The target is the thiol-disulfide oxidoreductase ResA from Planctomycetes bacterium Poly30.

Target sequence: MLPAAGRTVLVDTRGKSHDINATLASGKQVAFVFWQPWCTSCKAEAPVASQAATRFSSELEVIGVVSGPEGSVDEDAMKEALFSWGMTYPSIRDTSMELTNGLGIEGAPTIVIVNPDGSIAYNAHVAPEEWGHRTTQ

Starting minibinder sequence: SRLRELALAAAGRHHARAEVRARRLADGPVEVEVRVRIYPGDGDDPDEEAEERTSTFTEPNLVLALGRLFFWIMRQIQEVVNQ

This is the structural model for those sequences.
């Protein structure tokens, strides 16, 4: 389940706010893509997630997440990845780990897709074969 | 090794020390044993006891093992420091 209300406005690395509950209320899924600058398979997944963000923009919002307390992530390496990996979607720096812990994330890469009703549509270490509103429930 | 480098990075600016042992199992999974000692008060108190946390886990490949190791250490540090 998505973390409780009041903690669903996320600020990305460029300072823009993303209201997750508003996005879900609009009928879109949200895909959280957990990554780290040292993670080579995360780099390989970035184009796939970017293509999905573009292709399914009317029904899906993609948001990257870099977990870890202040000082645990090499910020220059993270900025380089944001510049060079071709990510077309914004990323959140989750220094409090509230989002990470709330979604039960134990590693990177991890992709979690949240349905408009807050349920989890997908949770795995690789991109899904099919993106969008297709749940198997 | 790469696992030790990530453990040191995760411990980063916190007063924490990590010991990591890893081995690749015959069919490719990576087994990791990790112990981390965390000092909640920056280590300025000579009487302060470190909190010790341990975990053993197996992941299908090195990439996932590295990710899980990093996240596990960071979670332990966050839990101790934020208490």

All structures and outcomes here are computed predictions, not measurements.

The first mutant is Leu6Ala + Phe70Met. Leu6, in the binder's first helix, rests against target Trp38, while Phe70, in the second helix, touches target Gln36 and Trp38. In the prediction, the mutant performs like the baseline (the starting design), which is kept. Ala6 makes no steady contact and Met70 retains only Trp38, but binder His14 gains a hydrogen bond to the backbone of target Glu70. That gain may offset the lost packing.

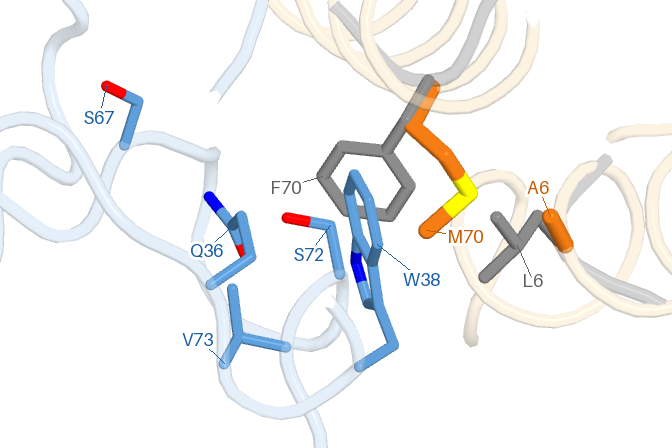
Leu6Ala + Phe70Met near target Gln36 and Trp38, with old side chains in gray, new ones in orange and target residues in blue. Dashes in these pictures mark polar contacts in a single prediction; only those that persist from model to model count as bonds in the text.

Next is Val63Ile + Leu64Val, in the second helix, where Val63 touches target Ser41 and Leu64 touches target His125. The predicted verdict is destabilizing for binding. The mutant has no reliable placement on the target, so its contacts cannot be read. Both replacements remain hydrophobic, which suggests that shape matters here, though either could be responsible.

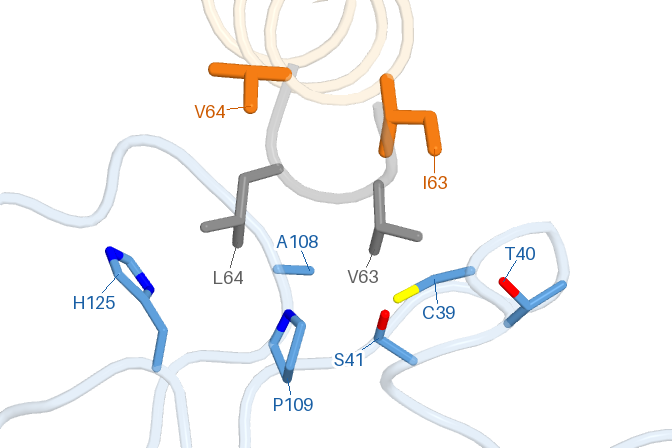
Val63Ile + Leu64Val beside target Ser41 and His125.

Leu66Ser + Phe71Gly also alters the second helix. Leu66 leans on target Trp38, and Phe71 covers target Ser67, Thr100 and the loop from Ile105 to Ala108. Predicted binding is down against the baseline, and the binder's position becomes uncertain. Together the replacements strip away much nonpolar surface, and glycine may also loosen the helix.

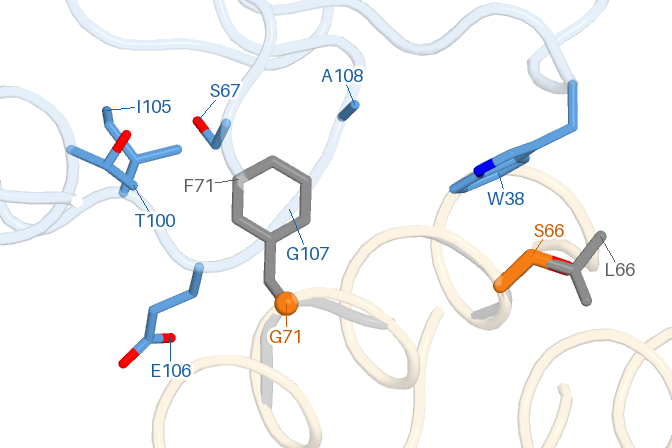
Leu66Ser + Phe71Gly laid onto the baseline's pose, with target Trp38, Ser67, Thr100 and Ile105 to Ala108.

Leu6Val changes only the first-helix residue that meets target Trp38. Predicted affinity is improved, and this mutant becomes the baseline. Val6 still touches Trp38. Binder Ala10 now hydrogen-bonds through its backbone to target Ser72, and binder His14 bonds to Ser72 and the Glu70 backbone, while binder Arg13 stops packing against target Gly71. The shorter side chain probably lets the first helix and the following loop settle into a better position for these bonds.

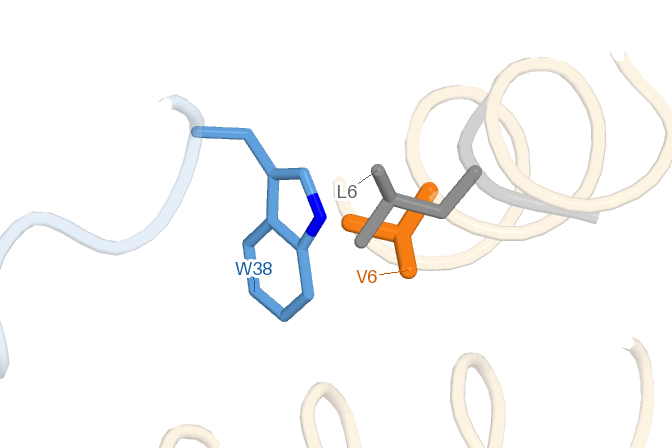
Leu6Val beside target Trp38.

Arg13Met + His14Phe lies in that binder loop. Arg13 shares a backbone-to-backbone hydrogen bond with target Gly71, and His14 bonds to target Glu70 and Ser72. The mutant is predicted to underperform the baseline, with no dependable binding geometry. Phenylalanine cannot reproduce histidine's side-chain hydrogen bonds, a plausible cause, but Met13 may contribute too.

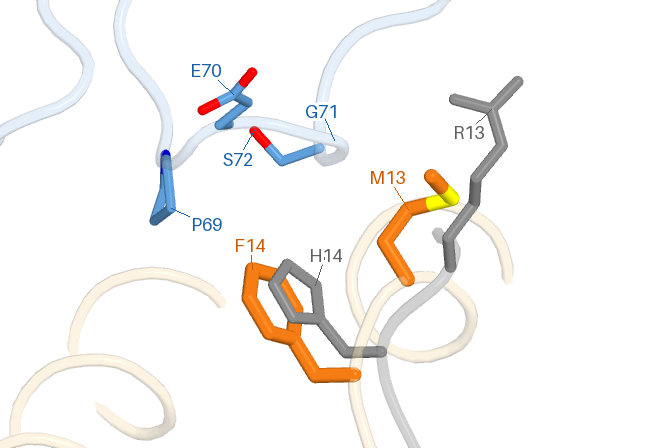
Arg13Met + His14Phe beside the target loop from Pro69 to Ser72.

Val6Thr + Leu64Ser changes the residues touching target Trp38 and His125, respectively. The computed verdict is that the pair destabilizes binding, and no trustworthy complex emerges. Threonine is about the size of valine but polar, and serine is both smaller and more polar than leucine. Weaker hydrophobic packing at either site could explain the result.

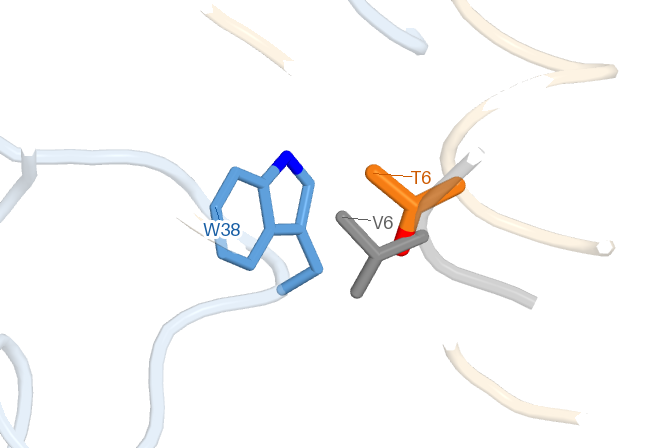
Val6Thr beside target Trp38.

Ala10Gln replaces the small first-helix residue whose backbone bonds to target Ser72. Modelled binding is down relative to the baseline. Gln10 touches Ser72 instead of hydrogen-bonding to it, binder Val6 loses target Trp38, and binder His14 loses its bonds to target Glu70 and Ser72. The longer side chain appears to act as a spacer, holding this part of the binder off the target.

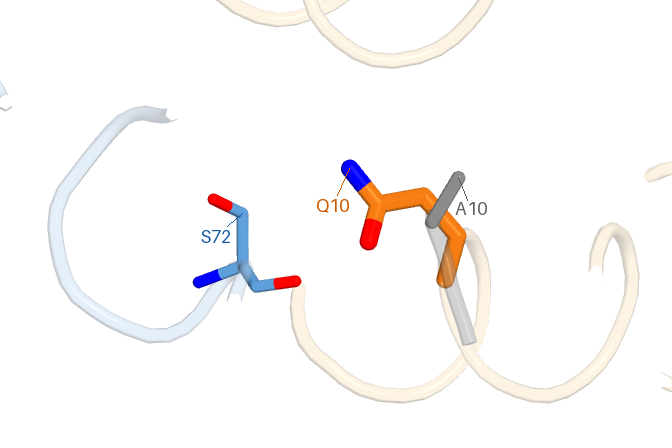
Ala10Gln beside target Ser72.

Val63Phe + Arg75Gln changes two well-separated sites on the second helix. Val63 only grazes target Ser41, Ala108 and Pro109, whereas Arg75 hydrogen-bonds to target Asn101 and the Ile105 backbone. Predicted affinity is compromised, and the docking is unresolved. Glutamine may be too short to bridge arginine's partners, or the phenyl ring may crowd its site; this mutant cannot distinguish the two.

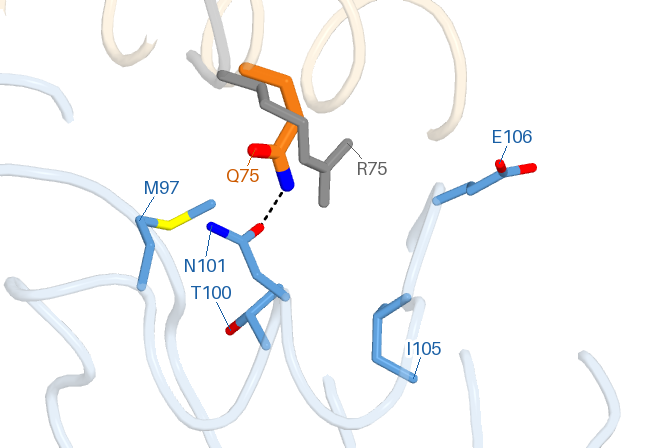
Arg75Gln near target Asn101, Ile105 and their neighbors.

Phe70Tyr + Met74Thr alters successive turns of the second helix. Phe70 lies against target Gln36 and Trp38, and Met74 against target Ser67, Gly68, Pro69 and Ser72. The mutant is predicted to outperform the baseline by a wide margin and takes its place. Tyr70 keeps the ring contacts and adds hydrogen bonds to Gln36 and the backbones of Ser67 and Ser72. Thr74 touches target Pro69 and Met97, and binder Arg68 gains a backbone bond with target Glu106. The tyrosine hydroxyl seems to satisfy polar groups near those methionine used to cover, and the smaller threonine may make room for it. The credit belongs to the pair.

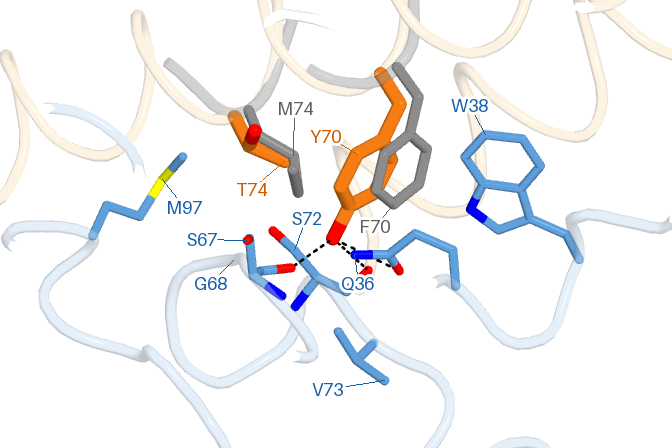
Phe70Tyr + Met74Thr among target Gln36, Trp38, Ser67, Ser72 and Met97.

Val6Leu restores the original residue opposite target Trp38, which Val6 currently touches. The predicted verdict is strongly destabilizing for binding. Leu6 still reaches Trp38, but binder Leu64 loses target His125, binder Arg68 loses its bond with target Glu106, and binder Tyr70 loses its bond to target Gln36. These scattered losses suggest that the extra length shifts how the whole binder sits.

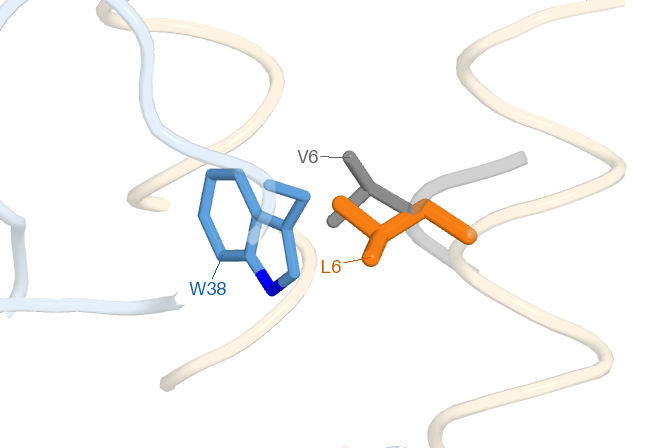
Val6Leu beside target Trp38.

Phe71Ile replaces the ring that spans target Ser67, Thr100 and Ile105 to Ala108. Predicted binding falls far below the baseline, and the binder finds no convincing position. Isoleucine is hydrophobic but shorter and branched near the backbone. With the rest of this interface unchanged, it probably covers too little of the patch to hold the helix in place.

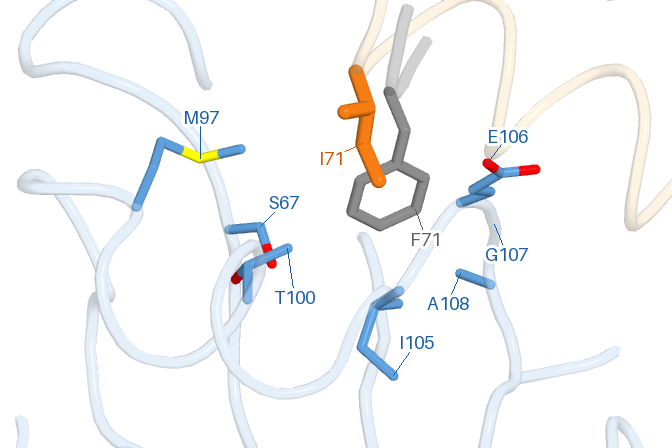
Phe71Ile facing target Ser67, Thr100 and Ile105 to Ala108.

Gly12Ile sits in the loop after the first helix, where Gly12 just brushes target Gly71. Predicted affinity is severely compromised, with no reliable model of the complex. So light a contact hardly explains the loss. Glycine may permit a backbone turn that isoleucine resists, and that turn could position binder Arg13 and His14.

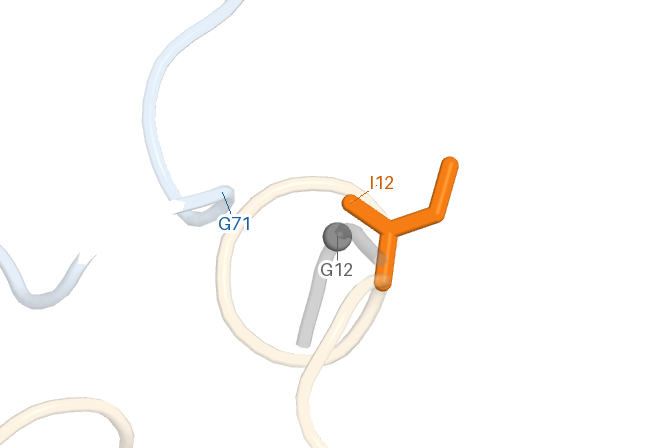
Gly12Ile beside target Gly71.

Val6Leu + Tyr70Phe reverts two residues that touch target Trp38; Tyr70 also bonds to target Gln36, Ser67 and Ser72. The mutant is predicted to underperform the baseline badly. Both new residues touch Trp38, and Phe70 also meets Gln36 and Ser72, but the hydroxyl's bonds are gone. Binder Ala10 and Arg68 lose their backbone bonds and binder Thr74 loses target Met97, although binder Arg13 regains packing with target Gly71. Val6Leu alone already causes a large predicted drop, so the cost of removing the hydroxyl cannot be separated out.

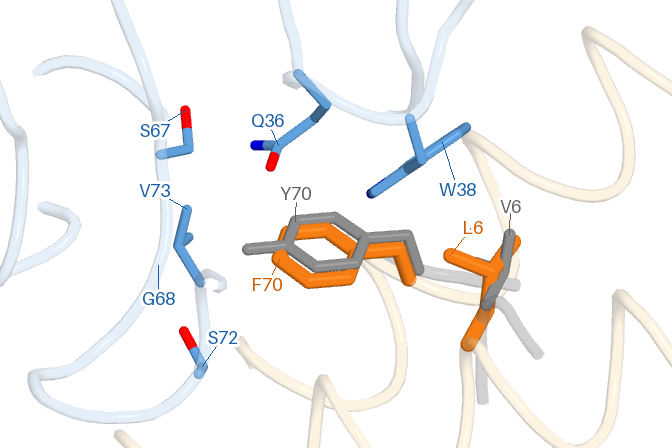
Val6Leu + Tyr70Phe near target Gln36, Trp38, Ser67 and Ser72.

Arg13Asp + Gly67Leu combines a loop site with one in the second helix. Arg13 bonds through its backbone to target Gly71, and Gly67 lightly contacts target Trp38 and Glu106 to Ala108. The computed verdict is strongly destabilizing for binding, and the complex is poorly defined. Leucine may not fit where the helix passes so close to the target. Aspartate also brings a negative charge near target Glu70, so either replacement could be the cause.

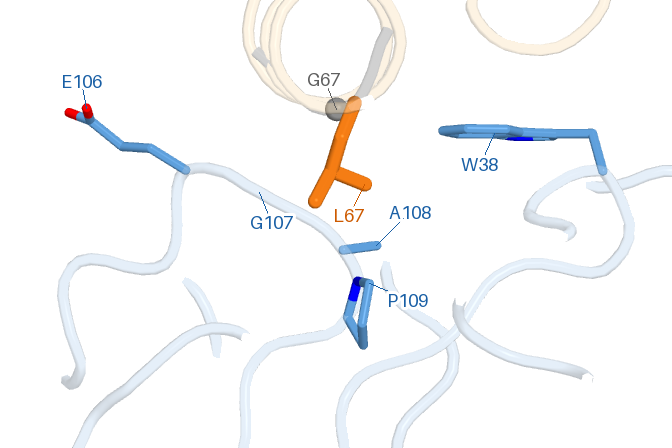
Gly67Leu laid onto the baseline's pose, with target Trp38 and Glu106 to Pro109.

Arg2Phe + Leu64Tyr puts an aromatic ring in each of these helices. Arg2 hydrogen-bonds to the backbone of target Trp38, and Leu64 touches target His125. Predicted binding is sharply down against the baseline. Phe2 lies against Trp38 and Tyr64 against His125, so both partners are retained, but the Arg2 bond is lost. That loss or the bulk of the rings may matter, though the contacts do not explain so large a drop.

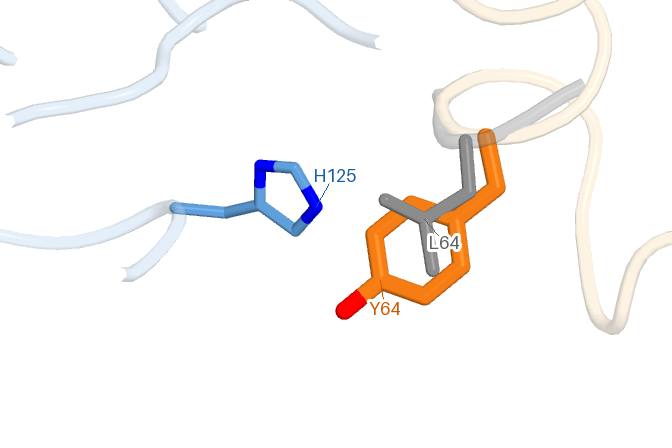
Leu64Tyr beside target His125.

Val63Glu + Phe71Ile changes the residue that skims target Ser41 and Ala108, along with the ring covering target Ser67, Thr100 and Ile105 to Ala108. Predicted affinity is improved, and the mutant becomes the baseline. Glu63 touches Ser41 and hydrogen-bonds to its backbone, while Ile71 contacts only target Glu106 and Gly107. Binder Arg13 packs against target Gly71 again, and binder Arg68 loses its bond with Glu106. Since Phe71Ile alone fares far worse on the same baseline, Glu63 makes the difference. Ser41 lies near the start of a target helix, where exposed backbone NH groups suit a carboxylate, and this anchor may make the smaller Ile71 sufficient. Whether Glu63 would do better still with Phe71 is untested.

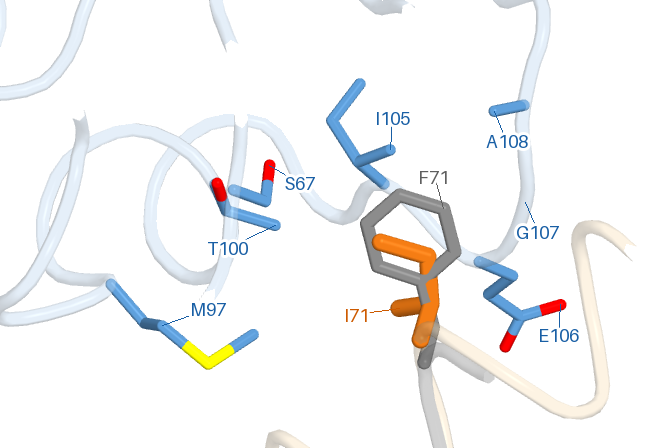
Phe71Ile facing target Ser67, Thr100 and Ile105 to Ala108, including Glu106 and Gly107.

This last mutant is the best design overall. It carries Leu6Val + Val63Glu + Phe70Tyr + Phe71Ile + Met74Thr, has a confidently modelled interface, and is predicted to bind far better than the starting design.

Final sequence: SRLREVALAAAGRHHARAEVRARRLADGPVEVEVRVRIYPGDGDDPDEEAEERTSTFTEPNLELALGRLYIWITRQIQEVVNQ

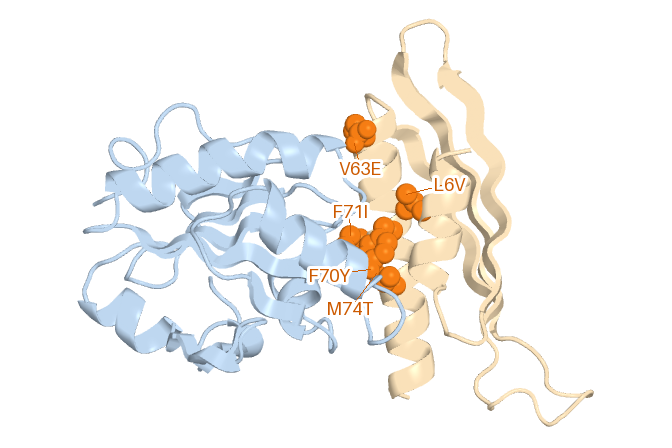
The whole final complex, with the target in pale blue, the binder in pale orange and the side chains that differ from the start as orange spheres.

For this target, the predictions favor a close hydrophobic fit around Trp38, supported by hydrogen bonds to nearby backbone. On the binder, that means a compact valine at position 6, with Leu66 and Tyr70 alongside it. Tyr70 paired with the small Thr74 gives the largest predicted gain, with the tyrosine bonding to target Gln36, Ser67 and Ser72. Binder Ala10, Gly12, Arg13 and His14 follow the target loop from Pro69 to Ser72, where small residues at 10 and 12 are favored and His14 supplies polar contacts.

Along the second helix, the predictions favor Glu63 at target Ser41 and a hydrophobic residue at 71 against target Glu106 and Gly107, with isoleucine succeeding only alongside Glu63. The best design also retains Leu64 at target His125, the small Gly67, Arg75 at target Asn101 and Ile105, and Gln78 at target Ser96 and Met97, although none of these was tested alone. The predictions argue against leucine at 6, added bulk at 10 or 12, and shrinking position 71 without a compensating anchor. Paired mutants also warn, less conclusively, against crowding position 67 or trading hydrogen-bonding residues for nonpolar rings.